Engineer: The target is a GIY-YIG domain-containing protein from the Parcubacteria group, possibly just one domain of it.

Target sequence: MIARKTKRYWVYILESLKDHRTYVGYTKDLEVRLTKHNSGQVKSTKHRRPLIILYKEMFQTKGEAKEKELWWKSRGGRQELKKLFY

Starting nanobody: QVQLQESGGGLVQAGGSLRLSCAASEHIDNIYKLGWFRQAPGKEREFVAAIRWVYDYTYYADSVKGRFTISRDNAKRTQYLQMSSLKPEDTAVYYCAAISIVDTPEGTRFYIYWGQGTQVTVSS

Here is the predicted structure of the unmutated complex.
Amino acid sequence: MIARKTKRYWVYILESLKDHRTYVGYTKDLEVRLTKHNSGQVKSTKHRRPLIILYKEMFQTKGEAKEKELWWKSRGGRQELKKLFY
Amino acid sequence: QVQLQESGGGLVQAGGSLRLSCAASEHIDNIYKLGWFRQAPGKEREFVAAIRWVYDYTYYADSVKGRFTISRDNAKRTQYLQMSSLKPEDTAVYYCAAISIVDTPEGTRFYIYWGQGTQVTVSS
């Protein structure tokens, strides 16, 4: 059985197989969140389905995860995404 | 170690064709996509073309669309760039690249590997 208190926060990058561009987000449950994306329950990605995970990074605190998500969305993070994905 | 090995460059007249090849070392794991960049003297390295490793999706710079075709043979770990209707402005050193993605329990890591480059010269 799962012991109490797993503090897992994921920052993730998806690739759209329709437009081949990325989406950055964060979540406590990556499998559930990916299912929401691909079932059309996420407004920003519903017309970009299907989506696959390209990148995931686990953090123990929400603050750390949010800070990394903001970095991927910043100019520096966007430049890194262009090197790797376009 | 040589991790990426280009071949096929050379001198060709305008309007001509060349085929570049790039073999990736078996030591490069988890290839996500393969690609070509080029650099002309005094200019920054620019993207040319790329192809996904697992499925057939290709990317091209606007300047080469319709003239260049990228392909791959995964069994040989080799990518190819067929260049047609070559122009003097295509003259550059062409570099192959491989991007690999490695998942660990703590997260994902990206690696970019570069070849040594092969000269393509297109004369008038």
């Amino acid at each position: 059985m799962i012991a109490r208190k797993t503090k897992r926060y994921w920052v993730y990058i998806l690739e759209s197989l329709k437009d081949h561009r990325t989406y950055v987000g964060y979540t406590k449950d990556l499998e559930v969140r990916l299912t929401k994306h691909n079932s059309g329950q996420v407004k920003s990605t519903k017309h970009r389905r299907p989506l696959i995970i390209l990148y995931k990074e686990m953090f123990q605190t929400k603050g750390e995860a949010k800070e990394k998500e903001l970095w991927w969305k910043s100019r520096g993070g966007r430049q890194e995404l262009k090197k790797l994905f376009y | 170690q040589v991790q990426l090995q280009e071949s096929g460059g050379g001198l060709v007249q305008a309007g001509g064709s060349l085929r570049l090849s790039c073999a990736a070392s078996e030591h490069i794991d988890n290839i996500y996509k393969l690609g070509w960049f080029r650099q002309a003297p005094g200019k920054e390295r620019e993207f040319v073309a790329a192809i996904r490793w697992v499925y057939d999706y290709t990317y091209y710079a606007d300047s080469v669309k319709g003239r260049f075709t990228i392909s791959r043979d995964n069994a040989k770990r080799t990518q190819y760039l067929q260049m047609s209707s070559l122009k003097p402005e295509d003259t550059a050193v062409y570099y192959c690249a491989a991007i690999s993605i490695v998942d660990t329990p703590e997260g994902t890591r990206f690696y970019i590997y570069w070849g040594q480059g092969t000269q393509v010269t297109v004369s008038s």

Where is the site?

Analyst: It spans the target's strand residues Glu15 and Leu54 to Met58, nearby Leu17 and His20, and the C-terminal Leu84 to Tyr86. Numbering runs sequentially along each chain, not by an antibody scheme. All structures and binding outcomes here are computed estimates, and none has been measured.

Engineer: What do the binder swaps G107N and T108M do in CDR3?

Analyst: The modelled interaction gets weaker, and the variant has no reliable placement. In the starting design, Thr108 lies against target Tyr55 and hydrogen-bonds to the Lys56 backbone. Methionine lacks its hydroxyl, which may matter.

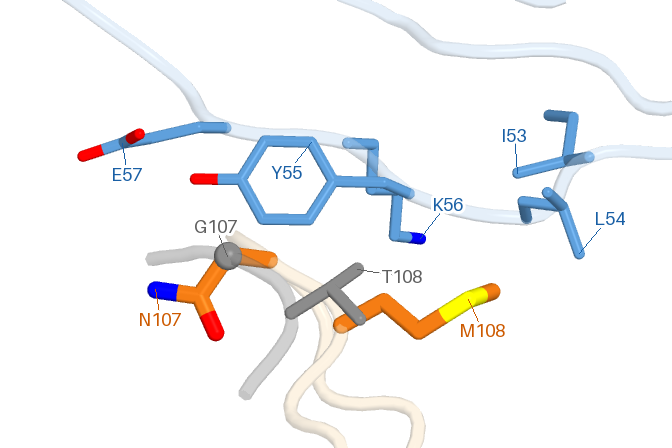
T108M and G107N beside target Ile53 to Glu57, with old side chains gray, new ones orange and target residues blue. Only one of the repeated predictions is pictured each time, with dashes for its possible hydrogen bonds; some don't hold up in repeat predictions, and the text doesn't count them.

Engineer: And Y59K, D103L, T108P and F110Y?

Analyst: These also weaken the modelled interaction, leaving the pose uncertain. Proline at 108 has no backbone NH to offer target Lys56, and lysine at 59 removes a ring that met target His20 and Tyr86. Either could contribute.

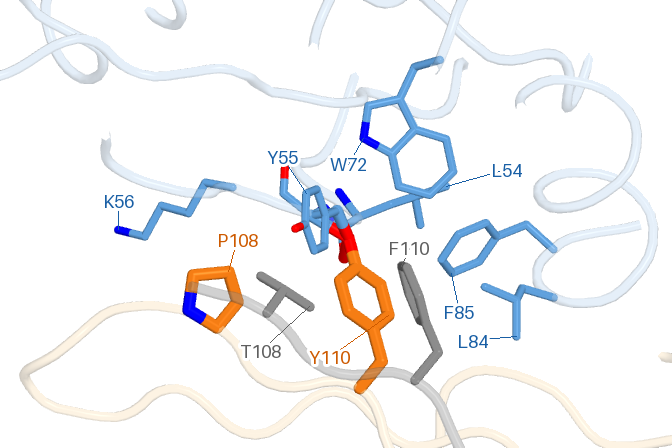
F110Y and T108P near target Tyr55, Lys56 and Leu84.

Engineer: What about Y55N and T58P in CDR2, with G107V?

Analyst: The modelled interaction gets stronger, making this the running best. Val107 rests against target Glu57, which glycine only grazed, plausibly adding buried surface. Binder Asn55 largely gives up target Leu17, Pro58 makes no lasting contact, and contacts around the target's C-terminus rearrange. No swap earns the credit alone.

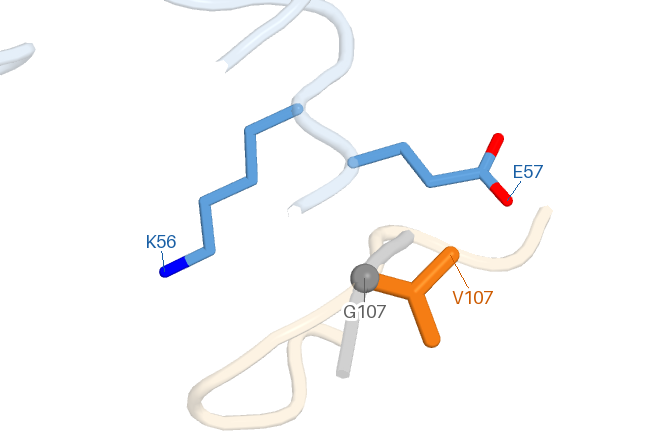
G107V beside target Lys56 and Glu57.

Engineer: How do G35R, A50L, I99L and D103E fare?

Analyst: The modelled interaction is weaker than the running best's. Arg35 in CDR1 hydrogen-bonds to the target backbone from Lys83 to Phe85, but positions 50 and 99 lose their packing against Phe85, and Glu103 only skims the target. The new bonds apparently don't repay that loss.

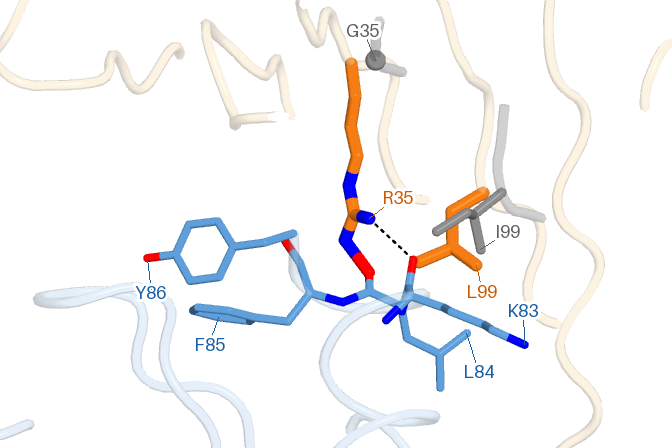
G35R and I99L near target Lys83 to Tyr86.

Engineer: Suppose the swaps are G35I and A50K.

Analyst: Then the modelled interaction gets far weaker, with no dependable pose. Both original residues are small and sit by target Phe85, so larger ones may crowd it.

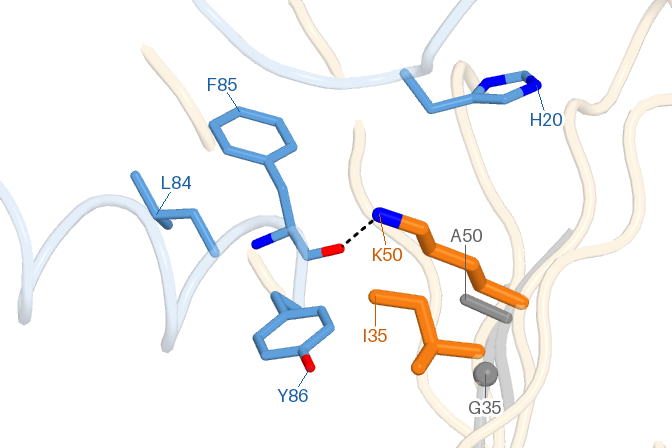
A50K and G35I near target His20, Phe85 and Tyr86.

Engineer: What happens with R52K, I99F and T104L?

Analyst: A much weaker modelled interaction results, and its geometry is unresolved. Binder Arg52 had a salt bridge to target Glu15 and a hydrogen bond to His20. Lysine keeps the charge but not the branched group able to bridge partners. Phe99 also adds bulk by target Phe85, while position 104 had a backbone hydrogen bond to target Lys56.

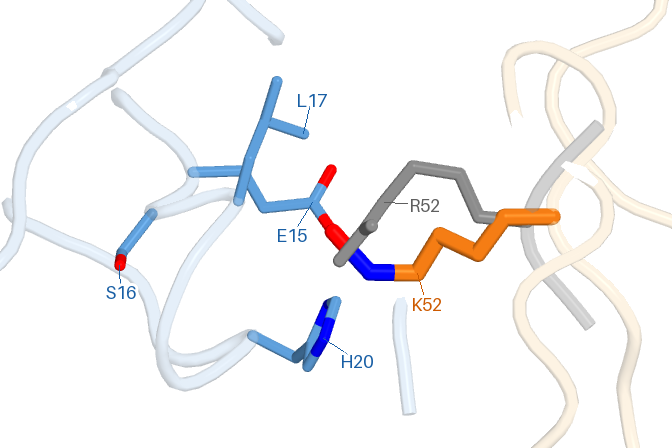
R52K near target Glu15, Leu17 and His20.

Engineer: And Y59W with V107T?

Analyst: They make the modelled interaction weaker. Binder Tyr59 lay against target His20 and hydrogen-bonded to the Phe85 backbone; tryptophan, lacking the hydroxyl, only brushes Phe85. Thr107 trades packing against target Glu57 for a bond to the Lys56 backbone.

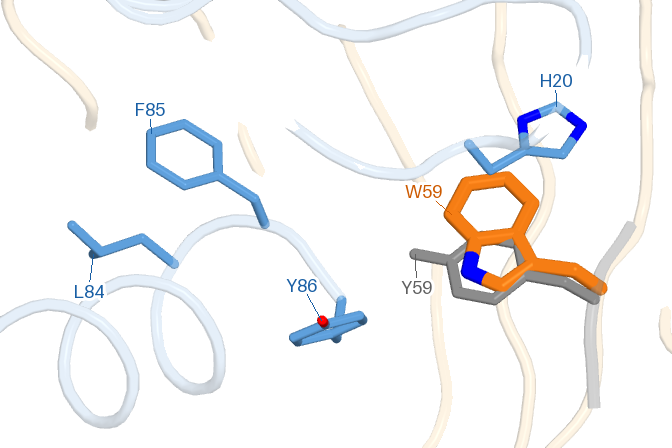
Y59W near target His20 and Phe85.

Engineer: What do G35F and E106L bring?

Analyst: A weaker modelled interaction. Leu106 preserves the backbone bond and packing with target Met58. Phe35 reaches target Phe85 and Tyr86, but binder Tyr32 and Lys33 lose hydrogen bonds to that tail, suggesting that the added ring disturbs its neighbours.

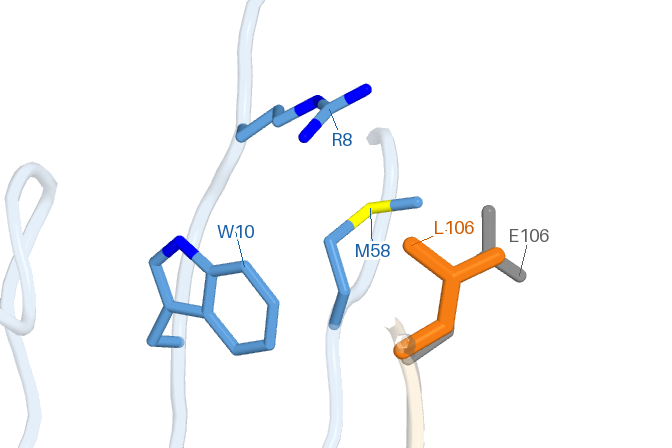
E106L near target Arg8, Trp10 and Met58.

Engineer: How about E106Y and F110Y?

Analyst: With this pair the modelled interaction strengthens, and the variant becomes the running best. Tyr106 keeps the backbone bond and packing with target Met58. Tyr110 stays against target Tyr55 and Leu84 but leaves Leu54. These contacts don't explain the gain.

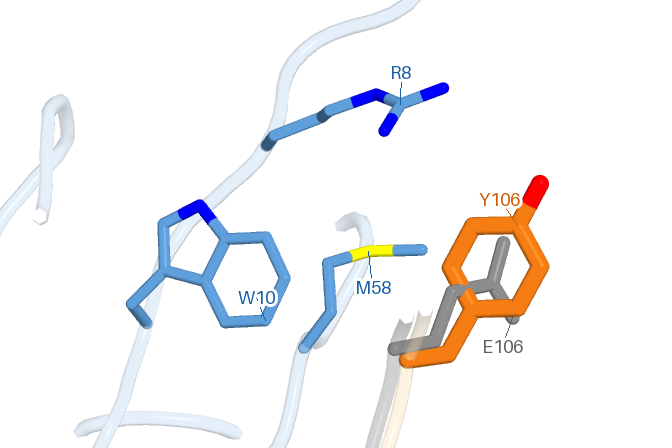
E106Y near target Arg8, Trp10 and Met58.

Engineer: What follows from G35W, A50V, Y106W and Y110E?

Analyst: The modelled interaction weakens sharply, and no trustworthy pose emerges. Glu110 puts a charge where a ring met target Tyr55 and Leu84, while Trp35 adds great bulk near target Phe85. Both are plausible costs.

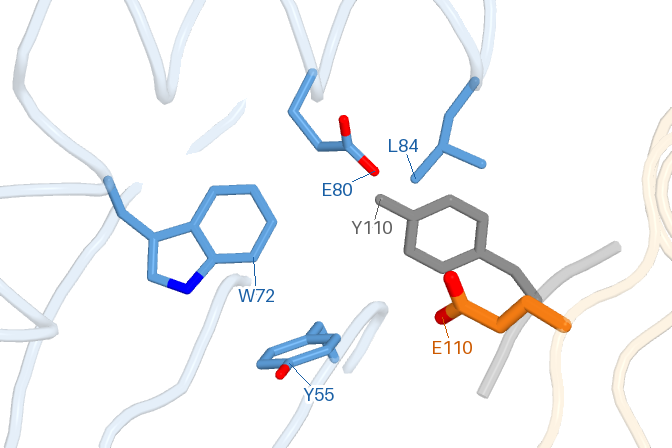
Y110E near target Tyr55 and Leu84, with the variant overlaid on the earlier pose.

Engineer: And Y57R, Y106W and T108D?

Analyst: Here too the modelled interaction is far weaker and the placement unclear. Binder Tyr57 had both touched and hydrogen-bonded to target His20. Asp108 would bring a charge close to the target's backbone carbonyls, a likely mismatch.

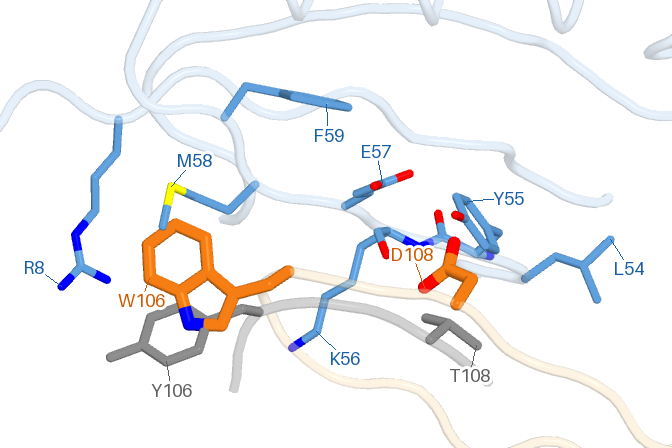
T108D and Y106W along target Leu54 to Phe59, with the variant overlaid on the earlier pose.

Engineer: What about I101L, Y106R, Y110H and I112M in CDR3?

Analyst: The modelled interaction gets stronger, so these carry forward as the running best. Leu101 settles against target Leu54, which isoleucine scarcely reached. His110 adds a hydrogen bond to that residue's backbone while still meeting target Tyr55 and Leu84. Arg106 retains target Met58, and Met112 lets go of target Lys83. A closer fit around Leu54 may explain the gain.

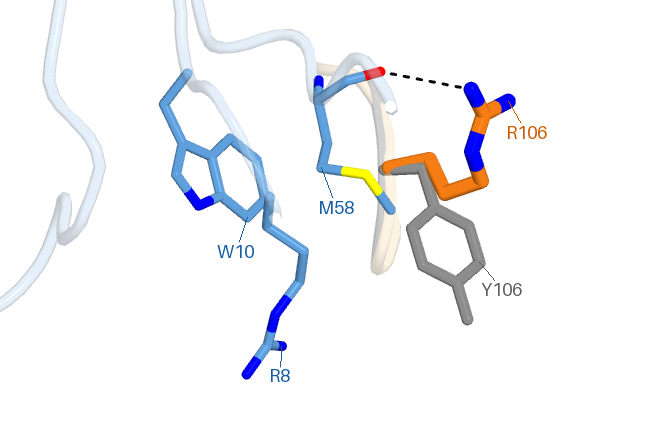
Y106R near target Arg8, Trp10 and Met58.

Engineer: How do Y32I, A98I, L101V and T104E compare?

Analyst: The modelled interaction becomes much weaker, in a different pose. Ile32 cannot make tyrosine's hydrogen bond to target Glu15 and lies by target Tyr55, Leu84 and Phe85 instead. Val101 moves from target Leu54 to Leu84, and position 104 bonds to target Lys68. The old residues may have anchored the orientation.

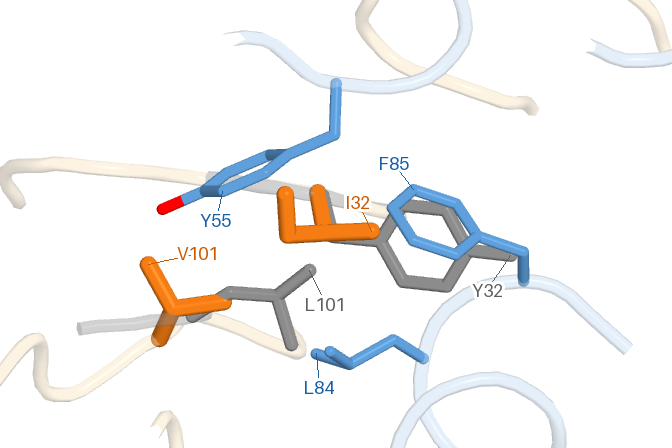
Y32I and L101V near target Tyr55, Leu84 and Phe85, with the old binder overlaid on the new pose.

Engineer: And Y32Q, A50D, Y57H and A98V?

Analyst: They leave the modelled interaction far weaker, without a settled pose. Gln32 can hydrogen-bond but lacks the ring that covered target Glu15 and Leu54, and His57 has less reach toward target His20 than tyrosine. The causes can't be separated.

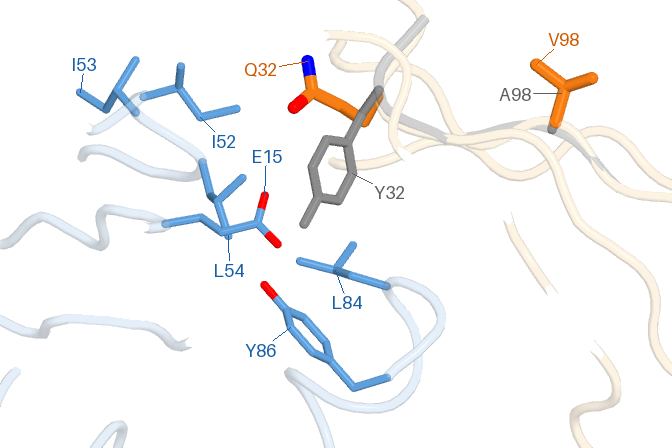
Y32Q and A98V near target Glu15, Leu54 and Leu84, with the variant overlaid on the earlier pose.

Engineer: What of A50S, R52K, A97G and I99V?

Analyst: Conservative as they look, the modelled interaction weakens greatly and the pose is undetermined. Arg52's links to target Glu15 and His20 are again at stake, and Val99 offers target Phe85 less surface. Positions 50 and 97 had no stable target contact.

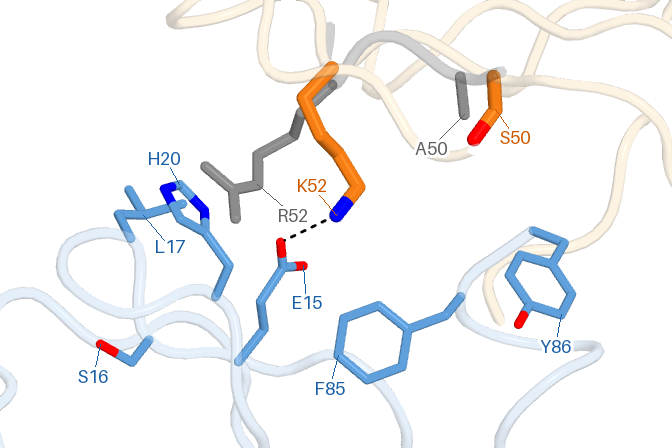
R52K and A50S near target Glu15, His20 and Phe85.

Engineer: What comes of A98I, V107F, T108A and H110F?

Analyst: The modelled interaction gets far weaker. Ala108 keeps the backbone pairing with target Lys56 but loses the hydroxyl's bond. Phe110 loses the bond to target Leu54, Phe107 leaves target Tyr55 and Glu57, and binder Arg106 loses its backbone bond to Met58. A new salt bridge from binder Asp103 to target Lys56 apparently cannot compensate.

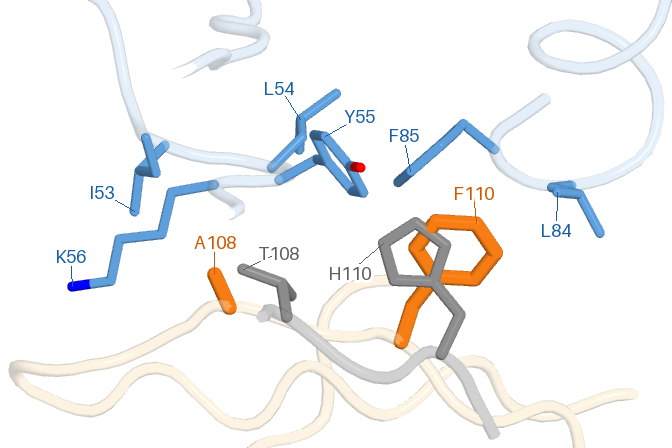
T108A and H110F near target Leu54 to Lys56, Leu84 and Phe85.

Engineer: Which design is best overall?

Analyst: The one carrying Y55N, T58P, I101L, E106R, G107V, F110H and I112M. Its modelled interaction is far stronger than the starting design's, though the predicted interface is only moderately confident.

Final nanobody: QVQLQESGGGLVQAGGSLRLSCAASEHIDNIYKLGWFRQAPGKEREFVAAIRWVNDYPYYADSVKGRFTISRDNAKRTQYLQMSSLKPEDTAVYYCAAISLVDTPRVTRHYMYWGQGTQVTVSS

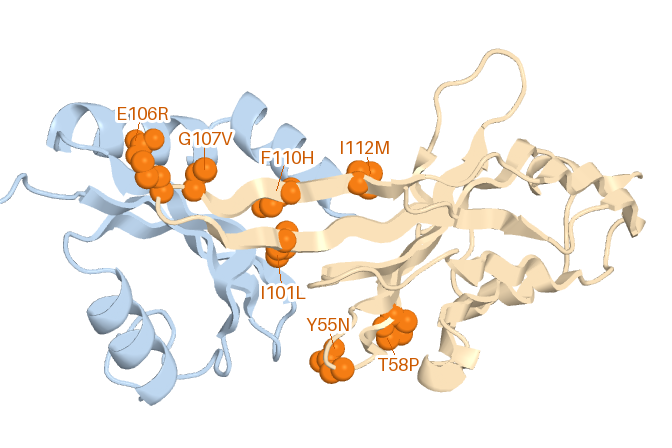
The final complex, target pale blue and binder pale orange, with side chains that differ from the start as orange spheres.

Engineer: So what does this target want from a binder?

Analyst: The predictions favor a CDR3 running along target Leu54 to Met58, with backbone bonds from binder positions 106 and 108. Position 106 accepts varied side chains. The favored fit has compact, nonpolar Val107, a small hydroxyl at Thr108, Leu101 against target Leu54, and a hydrogen-bonding ring at His110.

Elsewhere they favor binder Tyr32, Arg52 and Tyr59 bonding to target Glu15, Tyr57 against target His20, and Lys33 and Ile99 holding target Phe85 by its backbone and through packing, respectively. They disfavor enlarging binder Gly35 or Ala50, replacing Thr108, and trading Arg52 for lysine, though every such swap came with others, so each preference is an inference.